Side-chain changes in a minibinder against a YbaB/EbfC family protein

The surface that the binder covers is mostly helical, a long stretch of aromatic and aliphatic side chains interspersed with arginines and other polar residues. It belongs to a YbaB/EbfC family DNA-binding protein from Micromonosporaceae. The binder is a helical miniprotein of 78 residues.

Target sequence: MDRVDREANAGLRARFDDVHAQYTKMREGVKDLQDDLAAMEVRVASPDGMVTVVVGPRGNLKSLTLDKRAYQQHPPERLAALIVQACQRAESAVAGAVQQRLGRMLPEGSGLDEVLRRHDQRMGYSDDKR

Starting binder sequence: GIEEIKKKVSDAIEEGREIVEKNPTMEALEEAADILDDVVKILRKAFDNTDDPDVMKQLILSLKRVLKSLVEFILIVN

Predicted complex (target, then binder):
Amino acid sequence: MDRVDREANAGLRARFDDVHAQYTKMREGVKDLQDDLAAMEVRVASPDGMVTVVVGPRGNLKSLTLDKRAYQQHPPERLAALIVQACQRAESAVAGAVQQRLGRMLPEGSGLDEVLRRHDQRMGYSDDKR
Amino acid sequence: GIEEIKKKVSDAIEEGREIVEKNPTMEALEEAADILDDVVKILRKAFDNTDDPDVMKQLILSLKRVLKSLVEFILIVN
């Protein structure tokens, strides 16, 4: 192998080492990452404080609290809308928290953005044209 | 050859995915990650034993697939 081929291959070796180091970092951090993700939750209240939701890392509803005055303040249809809106805000916030936690471990350009987009969308987002 | 290695990578990814999807727990995640560790070792050994830039590029892409799969498994479990 001549010197030019060795120099070109040195770039590929550096690239492999970089990806390998990224894998090793993620692999060694799996337990801590899982513990952090499992403990994640976002608490959101409606503007009037009558509805409070807690949502976990999958966008899963962990708790719903209604103030005892909630149905004095709102007809049922309005209260239901406030609950859905609070859940939507909480899901968006927790998705951001998950993305931030994973972003600390991997550099931009690793392909992580596509994985995170699919995670954000898997809780019932569908489009018949896709 | 490189095609055999790519097949091993694909098989490991599929096996790991089935493990975490069937039972999304930390124990399943560790089992799936251990399977990925095995193909990462294979990829490293193959990379260290080649000077062919086309093979090197394919091994880099395969390793990126493995990394992406590990992240996907973590997200599946959560």
């Amino acid at each position: 192998m001549d010197r030019v081929d060795r120099e070109a291959n040195a770039g590929l070796r550096a690239r492999f080492d970089d990806v390998h180091a990224q894998y090793t970092k993620m692999r060694e951090g799996v337990k801590d990452l899982q513990d952090d993700l499992a403990a994640m939750e976002v608490r959101v209240a409606s503007p009037d404080g009558m509805v409070t939701v807690v949502v976990g890392p999958r966008g899963n509803l962990k708790s719903l609290t209604l103030d005892k005055r909630a149905y004095q303040q709102h007809p049922p249809e309005r209260l239901a809308a406030l609950i859905v809106q609070a859940c939507q805000r909480a899901e968006s916030a927790v998705a951001g928290a998950v993305q931030q936690r994973l972003g600390r471990m991997l550099p931009e350009g690793s392909g992580l953005d596509e994985v995170l987009r699919r995670h954000d969308q898997r809780m019932g987002y569908s489009d018949d044209k896709r | 050859g490189i095609e055999e290695i790519k097949k091993k990578v694909s098989d490991a990814i599929e096996e790991g995915r089935e493990i975490v999807e069937k039972n999304p727990t930390m124990e399943a995640l560790e089992e799936a990650a251990d399977i990925l560790d095995d193909v990462v070792k294979i990829l490293r050994k193959a990379f260290d034993n080649t000077d062919d830039p086309d093979v090197m590029k394919q091994l880099i892409l395969s390793l990126k697939r493995v990394l992406k799969s590990l992240v996907e498994f973590i997200l599946i479990v959560n």

At the start, binder helices 2 and 3 lie along the target from N9 to Q34, covering F16, Y23 and R27, and the end of helix 3 reaches target L102, V115 and H119. Each design is made from, and compared with, the best one so far, called the reference, which is initially the starting binder. All structures and effects described here are predictions from a model, and none has been checked by experiment.

The first design, M56K, leaves the modelled interaction about as strong as before. In binder helix 3, methionine rests against target N9, L12 and R13. Lysine keeps N9 and L12 and adds a hydrogen bond to N9. Nearby, the salt bridge to target R13 passes from binder D51 to D48, while that between binder R44 and target D17 is lost. Gains and losses may cancel, and the change is not kept.

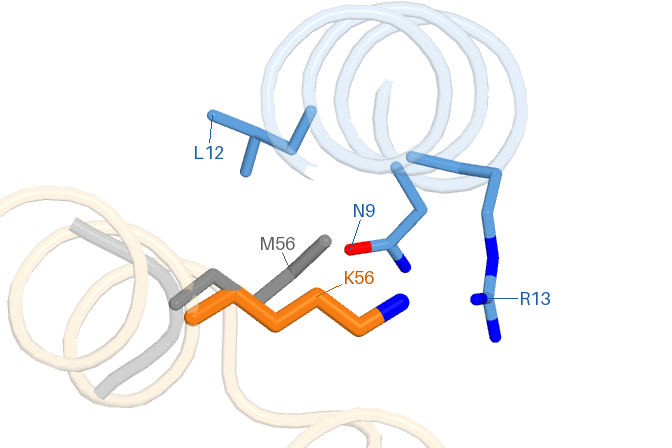
M56K beside target N9, L12 and R13, with the old side chain in gray, the new one in orange and target residues in blue. Each close-up shows one of several predicted models, with close polar atoms joined by dashes; the text follows the consensus of the predictions, so the two can differ.

With L36F/R44K/K57E/K64T, predicted strength is essentially unchanged. Binder E57 trades packing on target L12 for a salt bridge to R15, and T64 removes a positive charge from beside that arginine, although it only grazes target V19. Binder K44 loses the bridge to target D17, and F36 meets target Y23 as leucine did. Better charge matching brings no net benefit in this combination, so the reference stays.

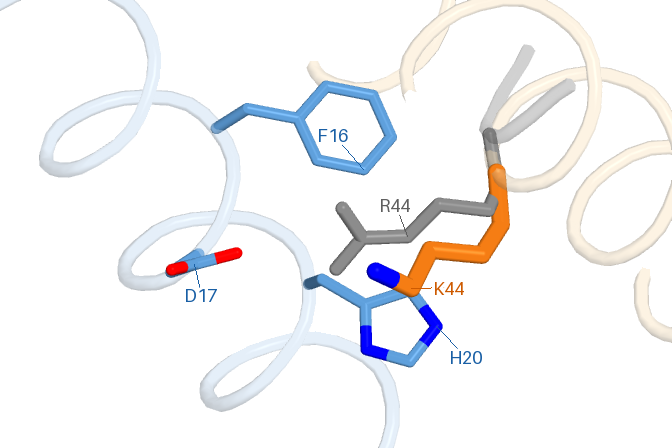
R44K with target F16, D17 and H20.

D48N makes no appreciable difference to the modelled interaction. Neither aspartate nor its neutral counterpart at this helix 2 position holds a steady contact with the target in this comparison, and aspartate is retained.

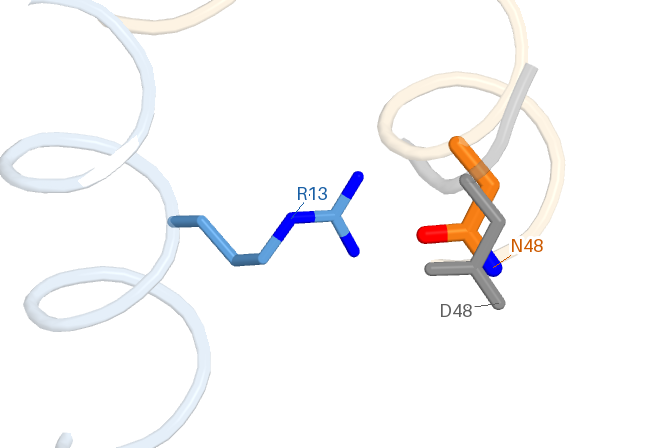
D48N near target R13.

The combination R44K/D52S/M56K/K64R also comes out level with the reference in predicted strength. Binder K44 lies against target F16 and H20, but gives up the D17 salt bridge and sits near the like-charged R13. Binder R64 preserves the unfavorable proximity to target R15, K56 covers target N9 and L12, and loop position 52 stays off the interface. Exchanging one basic residue for another seems to offer little beside these target arginines.

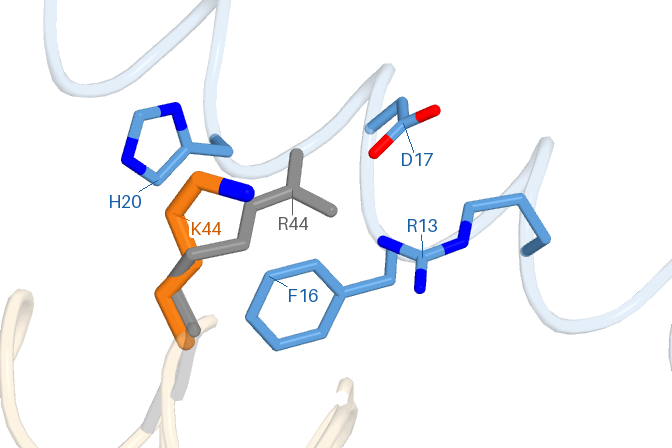
R44K among target R13, F16, D17 and H20.

K68M makes the modelled interaction stronger. Lysine at this helix 3 position touches only target V115, whereas methionine also reaches L106, S110 and G111 in the adjoining target loop. A flexible, uncharged side chain probably settles into this largely nonpolar patch without the cost of partly burying a charge. Although a backbone hydrogen bond between binder I76 and target R58 disappears, this design becomes the reference.

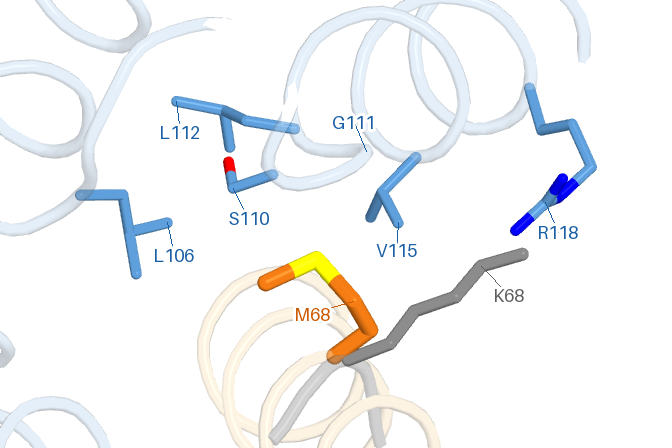
K68M with target L106, S110, G111, L112, V115 and R118.

On the new reference, D48N again leaves predicted strength where it was. Position 48 has no lasting target contact with either side chain. Binder R44 exchanges its salt bridge to target D17 for packing against H20, with no evident consequence, and the change is dropped.

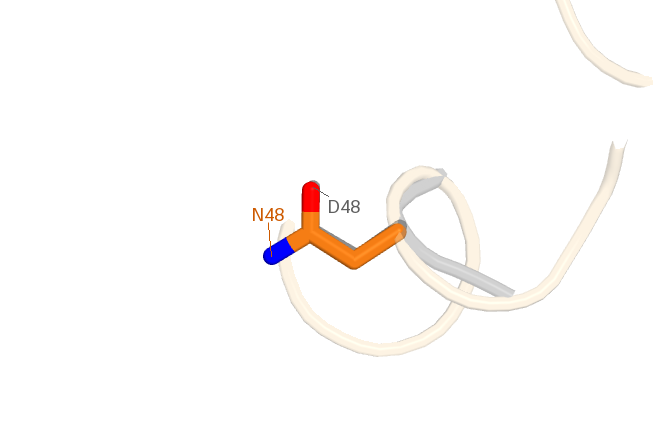
D48N, with no target residue close enough to be drawn.

The modelled interaction is indifferent to S62A. Alanine generally suits a helix better than serine, but neither engages the target from this position in helix 3, and serine stays.

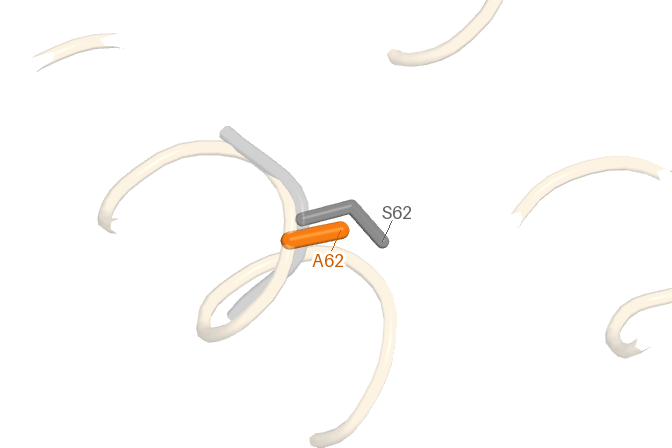
S62A, shown without target residues because none lies close enough.

V71M weakens the modelled interaction and is set aside. Valine in binder helix 3 rests on target M26, and methionine keeps that contact while extending to target L106 and L112. At the same time, binder L67 and M68 both lose touch with target L106. The longer side chain may therefore be displacing its neighbors from a surface they already cover.

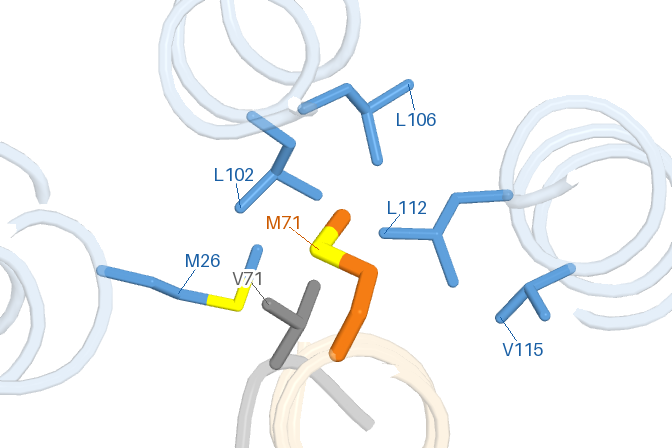
V71M with target M26, L102, L106, L112 and V115.

After R44L, the modelled interaction is neither stronger nor weaker. Leucine in helix 2 keeps the contact with target F16 and adds H20, but cannot form the salt bridge to D17. That bridge appears dispensable, or at least replaceable by packing. The reference keeps its arginine.

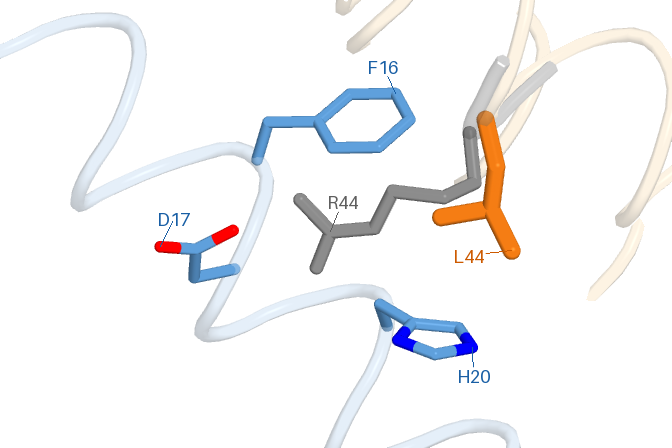
R44L beside target F16, D17 and H20.

M26N/R44K/M56K/I60T roughly matches the reference in predicted strength. Binder N26 hydrogen-bonds to target Q34 but loses methionine's contact with K31, and T60 stays on target F16 while shifting from L12 to R15. Binder K44 again sits near the positive charge of target R13, and K56 touches only target L12. Binder D51 lets go of the target as D48 takes over the bridge to R13. These exchanges may offset one another, and none of the changes is adopted here.

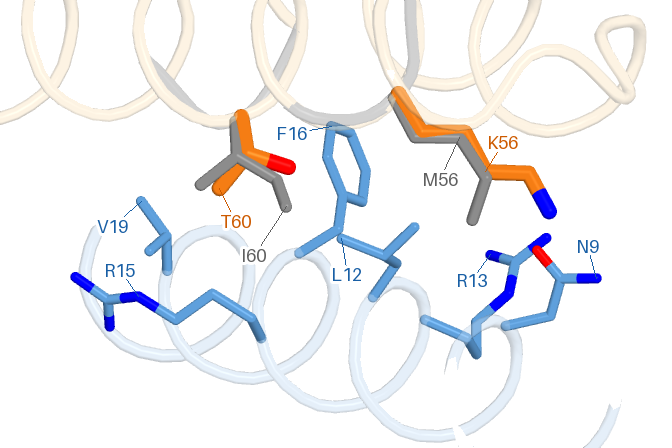
I60T and M56K with target N9, L12, R13, R15, F16 and V19.

With L75F, the modelled interaction gets weaker. Leucine near the end of helix 3 fits against target L102, L116 and H119. Phenylalanine retains these and adds target V115 and a backbone hydrogen bond to R122, yet binder L67 and M68 lose target L106, just as they do with V71M. Extra bulk here plausibly disturbs the surrounding fit, even as the residue itself touches more of the target. Leucine is kept.

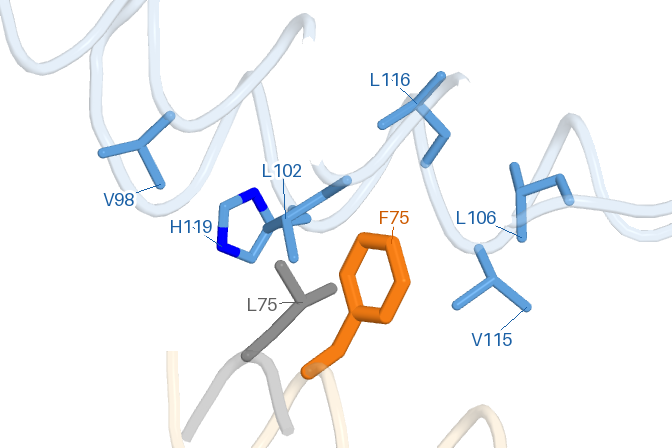
L75F among target V98, L102, L106, V115, L116 and H119.

M26Q/V40R/M56K/V77A strengthens the modelled interaction, and the whole set passes into the reference. In helix 2, valine 40 touches only target Y23, while arginine also lies along target H20 and hydrogen-bonds to it, its long stem and polar tip suiting this pair of rings. Binder K56 hydrogen-bonds to target N9, F47 gains target L12, and D48 bridges to target R13. Against this, binder Q26 keeps target Q34 but not K31, A77 loses the backbone hydrogen bond to target R58, and binder D37 loses its bridge to target R27. Since M56K alone was neutral earlier, R40 is a tempting explanation, but no design isolates it and the credit belongs to the combination.

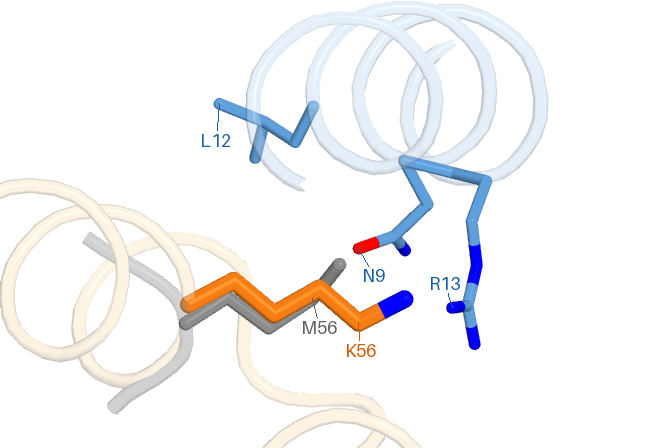
M56K with target N9, L12 and R13.

G1S has no discernible effect on predicted strength. The binder's first residue makes no stable target contact as either glycine or serine, and the reference is unaltered.

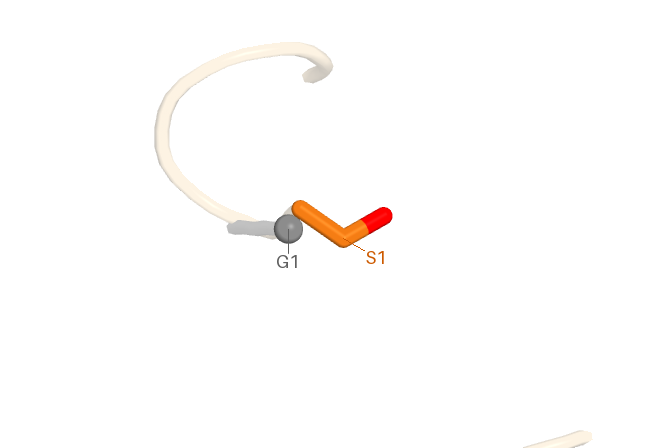
G1S, with no target residue near enough to appear.

Under E21S/A33G/F47L/M68I, the modelled interaction becomes far weaker. Serine in binder helix 1 loses the salt bridge that E21 makes to target R122. Binder L47 holds target R13 and F16 but no longer reaches L12, and the branched I68 keeps only target V115, giving up S110, G111 and L112. Binder G33 replaces packing on target R27 with a backbone hydrogen bond, and glycine may also destabilize helix 2. Several parts of the interface suffer together, so the loss cannot be assigned to any one change, and all are discarded.

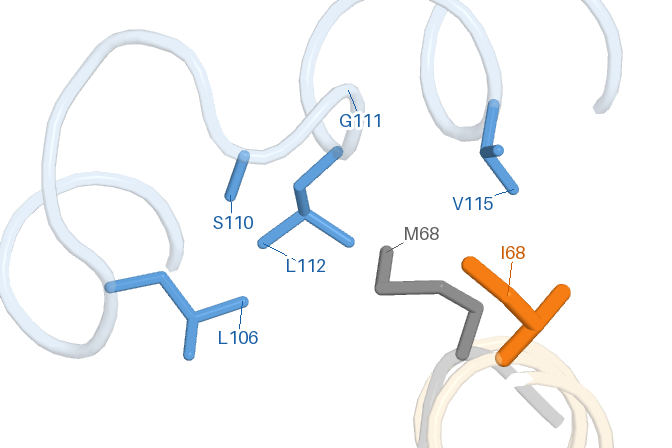
M68I beside target L106, S110, G111, L112 and V115.

M68P yields a weaker modelled interaction than the reference. Methionine lies against target S110, G111, L112 and V115, whereas proline merely brushes S110, G111 and V115. Proline also lacks the backbone hydrogen-bond donor that a helix uses, so both short reach and distortion of helix 3 may contribute. A new salt bridge from binder E72 to target R118 accompanies the loss of that from binder E21 to target R122. Methionine remains.

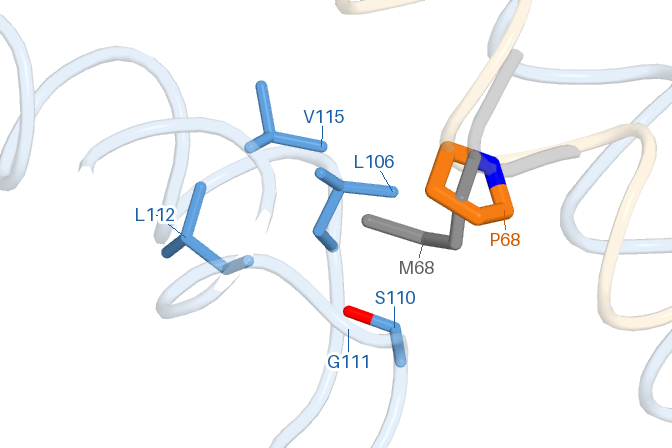
M68P with target L106, S110, G111, L112 and V115.

R40H/L59Y/V66L/M68W also weakens the modelled interaction and is not carried forward. Binder H40 keeps the hydrogen bond to target H20 and the contact with Y23, but no longer packs against H20. Binder Y59 only skims target F16 and L66 stays on target Y23, much like their predecessors. Binder W68 hydrogen-bonds to the backbone of target S110 and touches G111 and V115, but misses L112. A rigid ring may follow this loop less well than methionine, although the accompanying changes leave the cause uncertain.

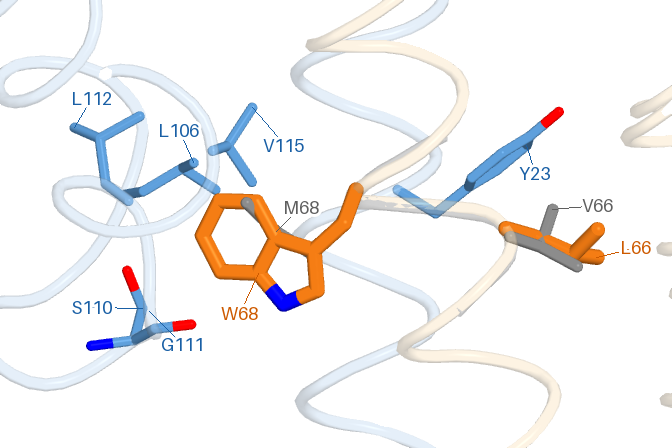
M68W and V66L with target Y23, L106, S110, G111, L112 and V115.

The best design overall carries M26Q/V40R/M56K/K68M/V77A. Its interface is confidently predicted, and its modelled interaction is stronger than that of the starting binder.

Final binder sequence: GIEEIKKKVSDAIEEGREIVEKNPTQEALEEAADILDDVRKILRKAFDNTDDPDVKKQLILSLKRVLMSLVEFILIAN

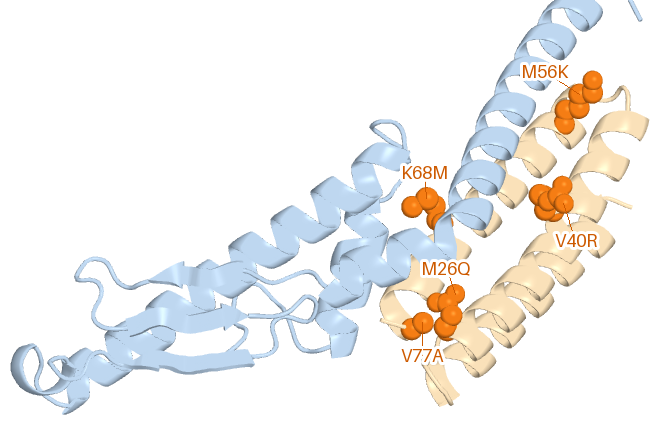
The whole final complex, with the target in pale blue, the binder in pale orange and side chains that differ from the start as orange spheres.

Against this target, the predictions favor a continuous nonpolar face with polar partners along its edges. Binder F47, I60 and L63 surround target F16, while V66, L67, L70 and I74 cover the target from Y23 to L33. Acidic binder residues meet the target's arginines, with E30 and D34 at R27, D48 at R13, and E21 and E72 at R122, although most of these were never varied alone. The clearest preference is at binder position 68, where flexible, uncharged methionine fits the target around S110 to V115. Arginine at binder position 40, against target H20 and Y23, is favored in company with binder Q26, K56 and A77, while position 44 accepts either a basic or an aliphatic side chain over target F16.

The predictions disfavor enlarging binder V71 to methionine or L75 to phenylalanine, placing proline at position 68, and the combinations that put isoleucine or tryptophan there. Changes away from the interface offer little, and added contacts seem unhelpful when they come at the expense of neighboring packing around target L106.